Engineer: The target is nucleoid-associated protein LPTSP4_07700 from Leptospira. These are the sequences, each numbered sequentially from its first residue.
Target: MFGGAGGNKFEMLKQMKKMRSQVKTMEKELANLNFVGISKNKLLSITLDGKFQMKSIQIEDELLEKKDKIVLEKSIQEAYAKALSEAQAGAAKQMQAMGGFPGLGM
Starting nanobody: QVQLVESGGGLVQSGDSLRLSCTASGRIFSIASMGWYRQAPGKRRELVADISSEGSTIYADSVKGRFTISRDNTKDTVYLQMNSLKPEDTAVYYCNAYDSEGSVDYWGKGTQVTVSS

A model of the two together, with the target as the first chain:
């Protein structure tokens, strides 16, 4: 991917700038994706983006009314694990959709 | 085990539309995303479109604006509406489902789409 067949410094710099622009576009696309994980009891959900940043957490009142710290902590762990699994797969798909990174799309 | 059955492929002319569908059966309760890949002769299989359980969509640049992916969770079915088809869209189209608990992909057997000029 790096270095141009044109054989001069201007063409190589042009290709490097294009790659930098493609990386910036990919980061924006990843940030716009939503991946949701829901706890087994279905009372807590976590949404991550394609950069694995948490966008939201939703907790049903029923979960809070249990007043059970252990159940709450387990629900968070379950929802996060599922959201992360989906986000990791989705991020890989987004990279493939844009032609992949140099070195990944071999 | 998840089984995926594609349908809707065929022979069409440049500029035509075609709709693919894929229905999942088996242990589908852990399926997070569903999508479509394609493989033309002599080329590597490439992602066409994907839709997450929440409805986030991903499209290959080559199909953006022409193809639309959608999902009916009540029927465990994913659709690919393909408009403005071009000869370069000719390929075998494979349905894909991602199982988030097993971290594994399931694949259909594929359906042929042929676009003549």
């Amino acid at each position: 991917m790096f270095g141009g067949a044109g054989g001069n410094k201007f063409e190589m710099l042009k290709q490097m700038k294009k790659m930098r622009s493609q990386v910036k576009t990919m980061e924006k696309e990843l940030a716009n994706l939503n991946f949701v994980g829901i706890s087994k009891n279905k009372l807590l959900s976590i949404t991550l983006d394609g950069k694995f940043q948490m966008k939201s957490i939703q907790i049903e009142d029923e979960l809070l009314e249990k007043k059970d710290k252990i159940v709450l902590e387990k629900s968070i762990q379950e929802a996060y694990a599922k959201a992360l699994s989906e986000a990791q797969a989705g991020a890989a798909k987004q990279m493939q959709a844009m032609g992949g990174f140099p070195g990944l799309g071999m | 085990q998840v089984q995926l059955v594609e349908s809707g492929g065929g022979l069409v002319q440049s500029g035509d539309s075609l709709r693919l569908s894929c229905t999942a059966s088996g242990r589908i309760f852990s399926i997070a995303s569903m999508g479509w890949y394609r493989q033309a002769p002599g080329k590597r299989r490439e992602l066409v479109a994907d839709i997450s359980s929440e409805g986030s969509t991903i499209y290959a640049d080559s199909v953006k604006g022409r193809f639309t992916i959608s999902r009916d969770n009540t029927k465990d079915t994913v659709y690919l509406q393909m408009n403005s088809l071009k000869p370069e869209d000719t390929a075998v189209y494979y349905c894909n489902a991602y199982d988030s608990e097993g971290s594994v992909d399931y694949w259909g057997k594929g359906t042929q789409v042929t676009v003549s000029s």
Everything here, structures and outcomes alike, is computed rather than measured, so real experiments could show different binding effects.

Engineer: The first variant carries three mutations: Tyr59Glu in CDR2, and Asn96Tyr and Tyr98Trp in CDR3. How does it fare?

Analyst: It scores far below the parent sequence, so the parent stays. In the parent's modelled pose, the binder's Tyr98 hydrogen-bonds to the target's Ser85 and lies against Ala89, while Asn96 and Tyr59 only graze Lys93 and Ala97. The model finds no reliable placement for the variant, so its new contacts can't be read. One possible reason is size: Tyr96 and Trp98 both add bulk to CDR3. The three mutations can't be separated.

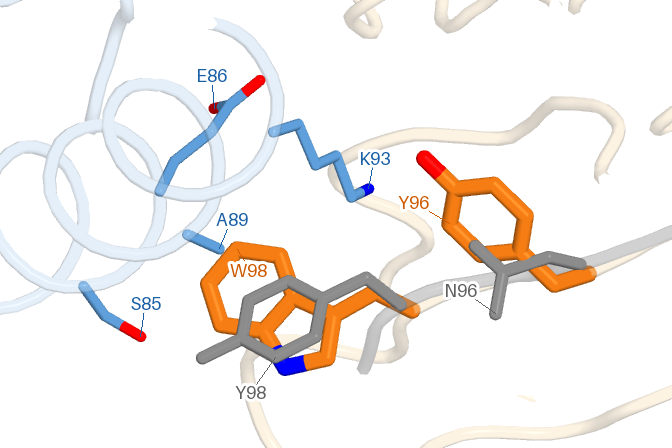
Tyr98Trp and Asn96Tyr modelled onto the parent's pose, with the old side chains gray, the new ones orange, and the target's Ser85, Glu86, Ala89 and Lys93 blue. Each close-up shows one of several predicted models, with close polar atoms joined by dashes; the text follows the consensus of the predictions, so the two can differ.

Engineer: Next, two neighbors in CDR2: Ser53Asp and Glu54Ile. What happens?

Analyst: This variant is far less likely to bind, by the model, and is dropped. The parent's Ser53 hydrogen-bonds to the target's Glu86 through both backbone and side chain, and Glu54 lies against Val36. The variant's pose is too uncertain to interpret. Asp53 would bring a negative charge close to Glu86, also negative, and that repulsion may contribute. Ile54 can't be judged from this pairing.

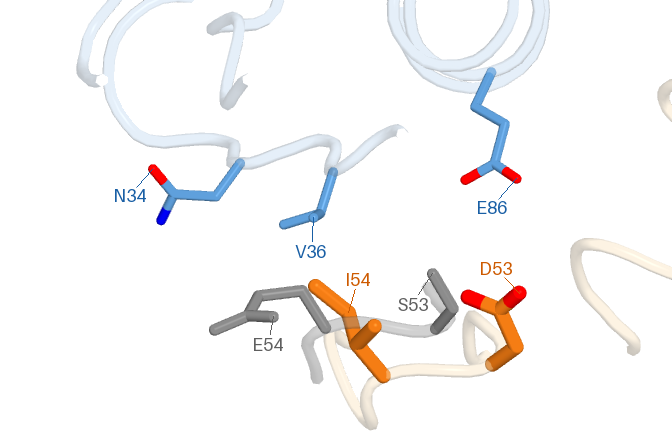
Ser53Asp and Glu54Ile beside the target's Asn34, Val36 and Glu86.

Engineer: What about Ser33Trp in CDR1, Ile58Asn in CDR2 and Asn96Thr in CDR3, all together?

Analyst: The calculation strongly disfavors the combination, and the parent sequence is unchanged. Before the change, Ser33 hydrogen-bonds to the target's Lys93, and Ile58 nestles among Leu33, Gly90, Lys93 and Gln94. Asn96 makes only light contact with Lys93. No dependable pose emerges afterward. Replacing oily Ile58 with polar asparagine probably costs nonpolar contact, though the blame can't be assigned to one mutation.

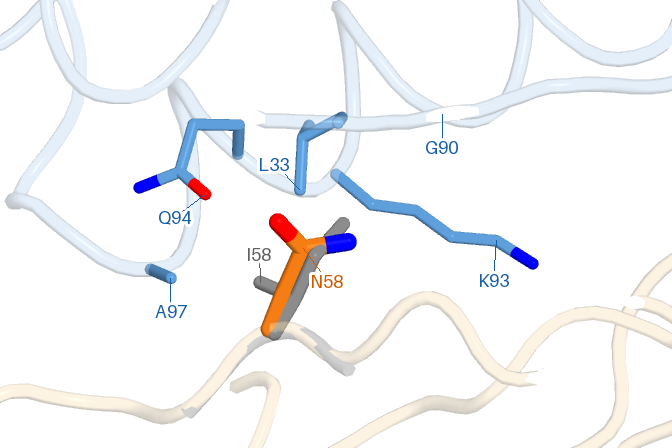
Ile58Asn modelled onto the parent's pose, near the target's Leu33, Gly90, Lys93, Gln94 and Ala97.

Engineer: Now Ser53Ala with Ser56Glu, both in CDR2?

Analyst: Far below the parent sequence again, so neither mutation is kept. Ser56 sits against the target's Leu33, and its side chain hydrogen-bonds to the backbone of Asn34; Ser53 has its hydrogen bonds to Glu86. The variant's arrangement is unresolved. Glu56 is larger than serine and charged, which may suit the space beside nonpolar Leu33 poorly, but Ala53 could matter too.

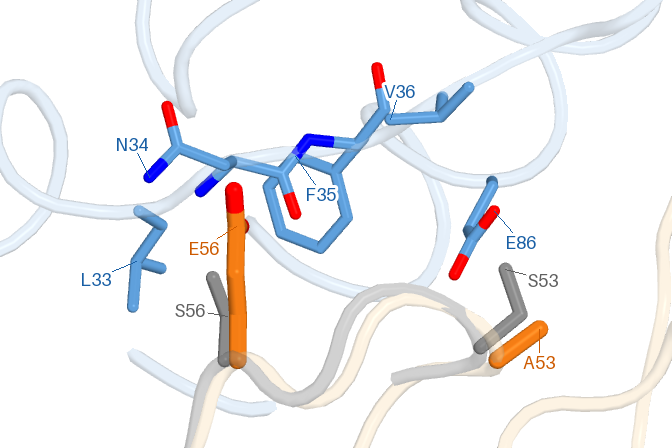
Ser56Glu and Ser53Ala modelled onto the parent's pose, around the target's Leu33, Asn34, Phe35, Val36 and Glu86.

Engineer: Suppose position 56 becomes proline instead: Ser56Pro, along with Ala32His in CDR1?

Analyst: By the model, that is much less likely to bind, and the parent remains in place. Ala32 rests against the target's Glu86, while Ser56 makes the contacts just described. The model can't place the variant with confidence. Proline's side chain has no group to hydrogen-bond with Asn34's backbone, a likely loss, although His32 may also contribute.

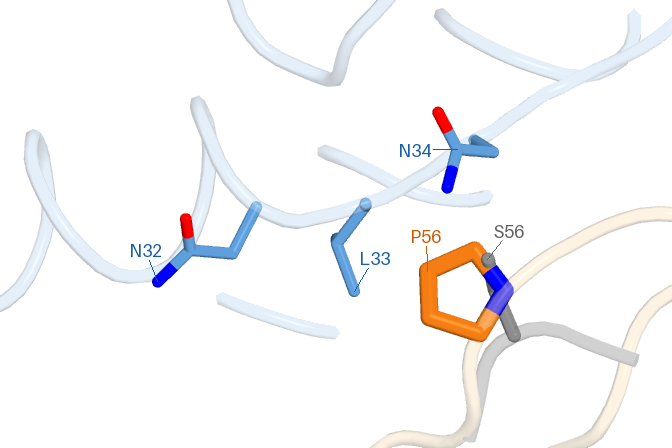
Ser56Pro modelled onto the parent's pose, near the target's Asn32, Leu33 and Asn34.

Engineer: Then Ala32Gly in CDR1, with Ser52Thr and Tyr59Pro in CDR2?

Analyst: This one scores far above the parent sequence, and all three mutations carry forward. The contacts don't explain why. Gly32 touches the target's Glu86 less than alanine did. Thr52 stays against Phe35 but loses serine's hydrogen bond to Asn34's backbone, and Pro59 still only grazes Ala97. Elsewhere, Ser100 now leans on Glu86, while Ser53 loses its side-chain hydrogen bond to Glu86 and Ile58 its contact with Gly90. The gain belongs to the trio, not to any one member.

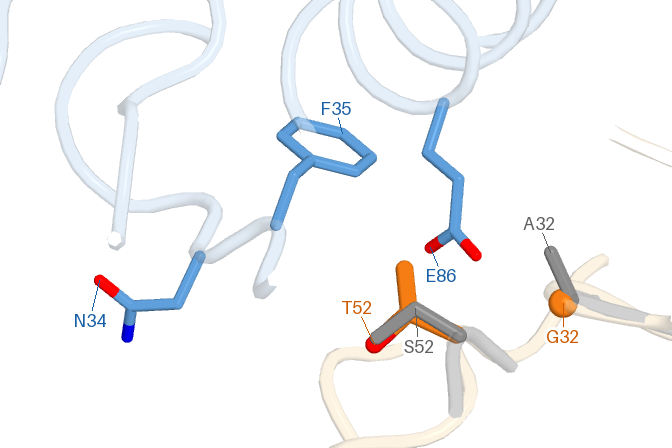
Ser52Thr and Ala32Gly beside the target's Asn34, Phe35 and Glu86.

Engineer: A single mutation on that new parent: Ser103Thr in CDR3?

Analyst: It is heavily disfavored by the calculation and isn't kept. Both serine and threonine make only slight contact with the target's Ser85, and no other listed contact changes. Threonine is a little bulkier and keeps the hydroxyl, but nothing in the contacts accounts for so large a drop.

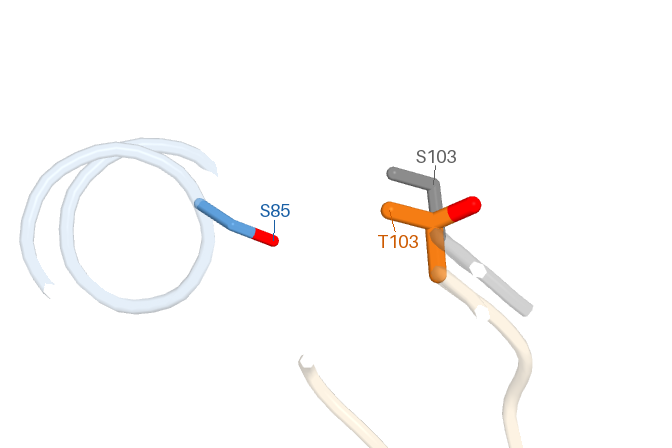
Ser103Thr beside the target's Ser85.

Engineer: How about Glu54Val in CDR2 with Glu101Asp in CDR3?

Analyst: The pair is more likely to bind, by the model, and becomes part of the parent sequence. Glu54 lay against the target's Val36; Val54 reaches both Val36 and Asn34. Glu101 paired its charge with Lys82, and the shorter Asp101 keeps that salt bridge while giving up some packing. Thr52 also gains a side-chain hydrogen bond to Asn34's backbone. An uncharged, oily side chain plausibly suits Val36 better, but the two mutations weren't tested apart.

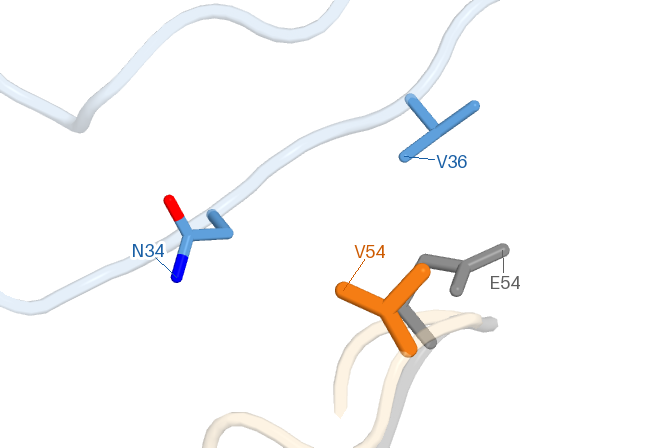
Glu54Val beside the target's Asn34 and Val36.

Engineer: With aspartate now at 101, what do Ser33Arg and Asp101Val do?

Analyst: They put the variant far below the parent sequence, so both are rejected. In this parent, Ser33 hydrogen-bonds to the target's Glu86 through its backbone and to Lys93, and Asp101 holds the salt bridge to Lys82. The variant has no trustworthy pose. Valine carries no charge to pair with Lys82, a probable cost, while Arg33's share is unknown.

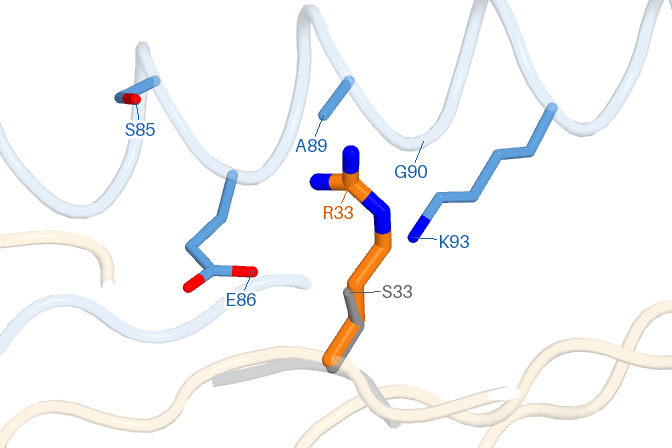
Ser33Arg modelled onto the parent's pose, near the target's Ser85, Glu86, Ala89, Gly90 and Lys93.

Engineer: Position 53 again, this time alone: Ser53Pro?

Analyst: It is far less likely to bind, by the model, and the parent stands. Serine and proline alike only brush the target's Val36. The differences lie in CDR1: Gly32 loses a backbone hydrogen bond to Glu86, and Ser33 trades its hydrogen bond with Lys93 for one with Glu86. Ile58 even regains Gly90. Proline's rigidity may disturb the neighboring loops, but these mixed shifts don't fully explain the size of the fall.

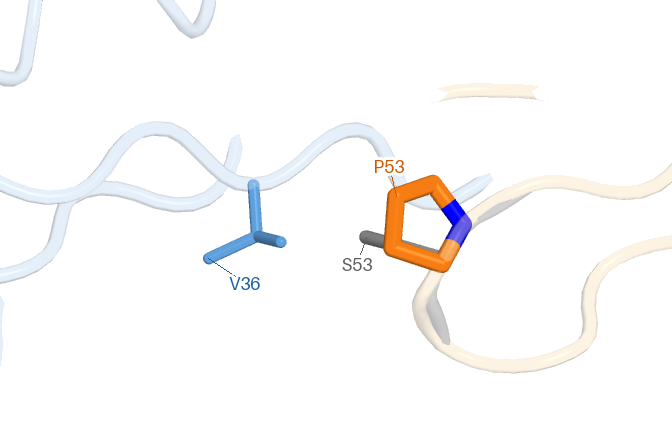
Ser53Pro beside the target's Val36.

Engineer: What about Ser33Ala in CDR1 with Ser100Asp in CDR3?

Analyst: The calculation disfavors this variant by a wide margin, and it goes no further. Ser33 has its hydrogen bonds to the target's Glu86 and Lys93, and Ser100 lies against Glu86. Again the new pose can't be trusted. Asp100 would set one negative charge near another at Glu86, a plausible problem, though Ala33 also removes a hydroxyl.

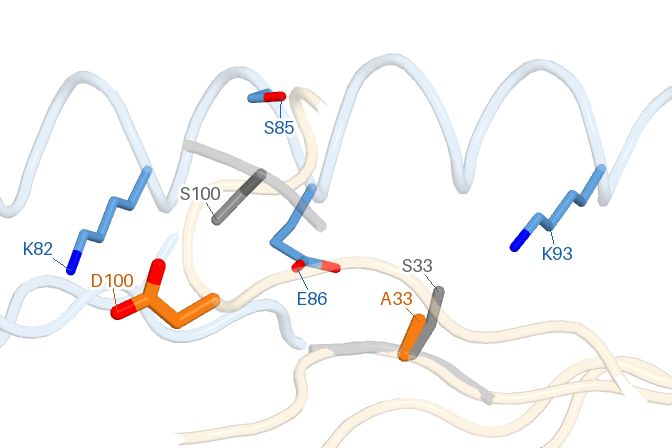
Ser100Asp and Ser33Ala modelled onto the parent's pose, near the target's Lys82, Ser85, Glu86 and Lys93.

Engineer: And Ile58Thr in CDR2, on its own?

Analyst: It scores far below the parent sequence, which is retained. Ile58 lies against the target's Leu33, Lys93 and Gln94; Thr58 keeps only Gln94. Threonine is smaller and more polar, so lost nonpolar contact is a likely reason, and here no second mutation clouds the reading.

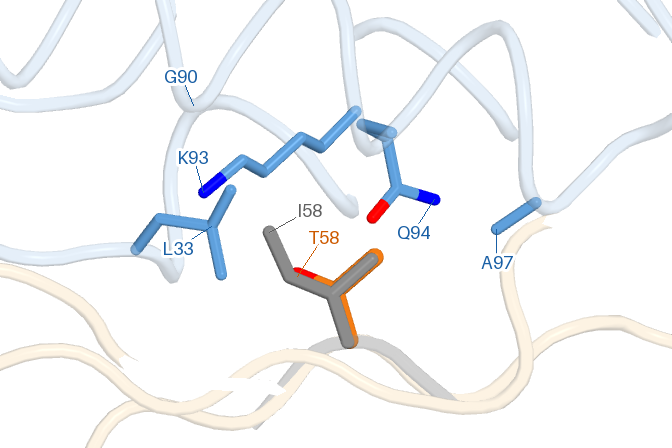
Ile58Thr beside the target's Leu33, Gly90, Lys93, Gln94 and Ala97.

Engineer: Ser100Gly in CDR3, also alone?

Analyst: This mutation is favored by the calculation and joins the parent sequence. Ser100 rested against the target's Glu86; Gly100 instead makes backbone hydrogen bonds to Ser85 and Glu86. Nearby, Ser30 gains a backbone hydrogen bond to Lys82, Asp99 forms a salt bridge with Lys82, and Ile58 touches Gly90 again. Gly32 loses its backbone hydrogen bond to Glu86. With no side chain, glycine may let CDR3 settle closer to the helix.

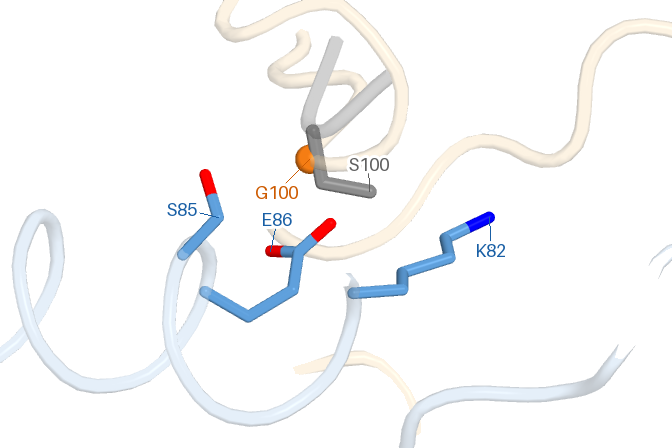
Ser100Gly beside the target's Lys82, Ser85 and Glu86.

Engineer: What if that glycine becomes Gly100Tyr, together with Ser33Asn?

Analyst: The model makes the pair much less likely to bind, so Gly100 and Ser33 stay. Tyr100 lies against the target's Lys82, but glycine's backbone hydrogen bonds to Ser85 and Glu86 are gone, as are Ser30's hydrogen bond and Asp99's salt bridge to Lys82. Asn33 makes only light contacts. New hydrogen bonds appear, from Tyr37 to Gln96, Ser53 to Glu86 and Asn96 to Lys93, without rescuing the prediction. Tyrosine's bulk is a plausible cause, not an isolated one.

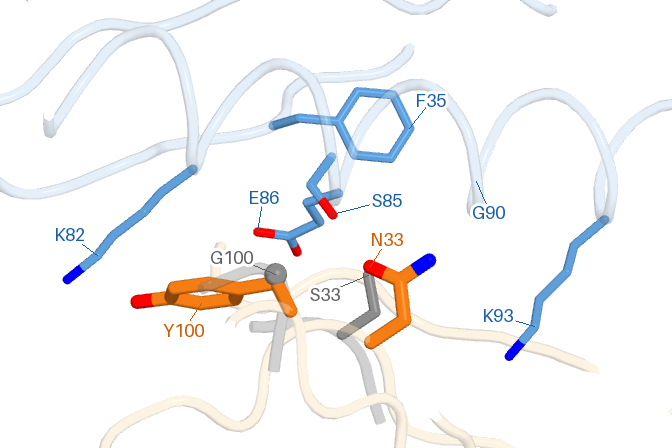
Gly100Tyr and Ser33Asn near the target's Phe35, Lys82, Ser85, Glu86, Gly90 and Lys93.

Engineer: Ser53Ile in CDR2 with Asp101Asn in CDR3?

Analyst: Strongly disfavored by the calculation; the parent sequence is unchanged. Ser53 barely meets the target's Val36, while Asp101 packs against Lys82 and forms a salt bridge with it. The variant's pose is unclear. Asparagine is close to aspartate in size but neutral, so losing the charge pairing probably hurts, with Ile53 a possible contributor.

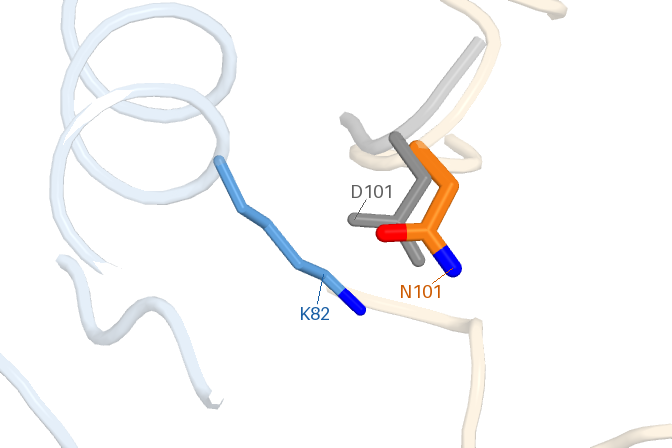
Asp101Asn modelled onto the parent's pose, beside the target's Lys82.

Engineer: Does Gly32Ala, restoring the original CDR1 residue by itself, change anything?

Analyst: Yes, it scores below the parent sequence, plainly though not drastically, and glycine is kept. Either residue makes only faint contact with the target's Glu86. The listed loss is Ser30's backbone hydrogen bond to Lys82. Alanine's extra bulk may shift CDR1 slightly, an inference the contacts support only indirectly.

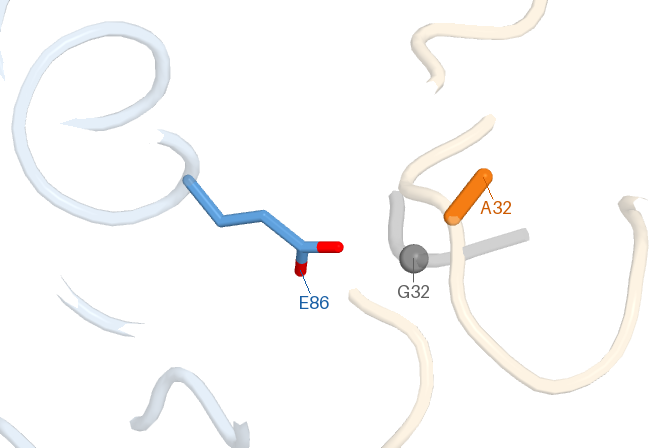
Gly32Ala beside the target's Glu86.

Engineer: And Asp50Glu with Thr57Ser, both in CDR2?

Analyst: That variant is far less likely to bind, by the model, and is set aside. Asp50 packs against the target's Lys93 and pairs with its charge; Thr57 just touches Leu33. No firm pose is available for the variant. Glutamate keeps the negative charge but is longer, so length may matter here, unless Thr57Ser is responsible.

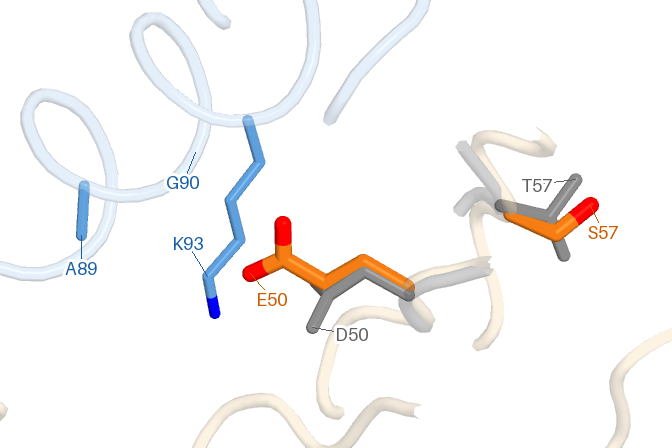
Asp50Glu and Thr57Ser modelled onto the parent's pose, near the target's Ala89, Gly90 and Lys93.

Engineer: Which sequence is the overall best?

Analyst: The one reached with Ser100Gly. It differs from the start by Ala32Gly, Ser52Thr, Glu54Val, Tyr59Pro, Ser100Gly and Glu101Asp, and it scores far above the start.
Best design: QVQLVESGGGLVQSGDSLRLSCTASGRIFSIGSMGWYRQAPGKRRELVADITSVGSTIPADSVKGRFTISRDNTKDTVYLQMNSLKPEDTAVYYCNAYDGDGSVDYWGKGTQVTVSS

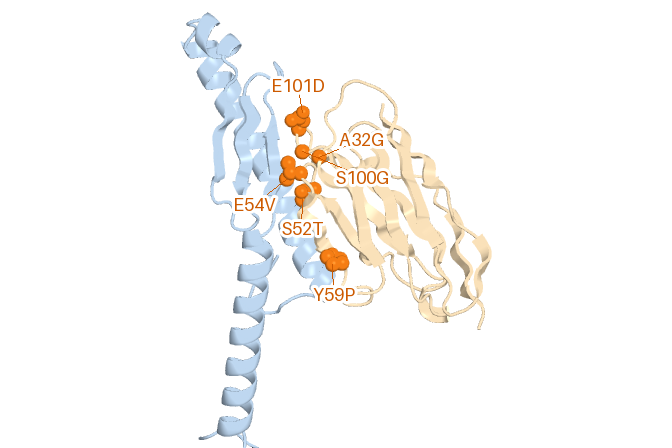
The whole complex, with the target pale blue, the binder pale orange, and the side chains that differ from the start shown as orange spheres.

Engineer: So what does this target want from a binder?

Analyst: The predictions favor negative charge facing its two helix lysines. Asp50 pairs with Lys93, and Asp99 and Asp101 with Lys82. Position 101 tolerates glutamate or aspartate, while the variants with neutral valine or asparagine there fall far behind, each alongside another mutation. Extra negative charge near Glu86 looks unwise, though that too was seen only in pairs.

Near Leu33 and Val36, oily side chains look best. Ile58 has the clearest support, since threonine alone costs a great deal. Val54 is promising but arrived with Asp101. Between them, keep a small hydrogen-bonding residue at 56: serine reaches Asn34's backbone, and the variants with glutamate or proline do poorly.

Close to Ser85 and Glu86, the predictions favor little bulk: glycine beats serine at 100 and alanine at 32, both in single tests. Tyr98 is worth keeping for its contacts with Ser85, Glu86 and Ala89. Serine is also the safest choice at 33, 53 and 103, where every replacement tried falls far behind. Only Ser53Pro and Ser103Thr were tested alone, and the contacts don't fully explain either. Thr52 and Pro59 came in with Gly32, so their separate value remains open.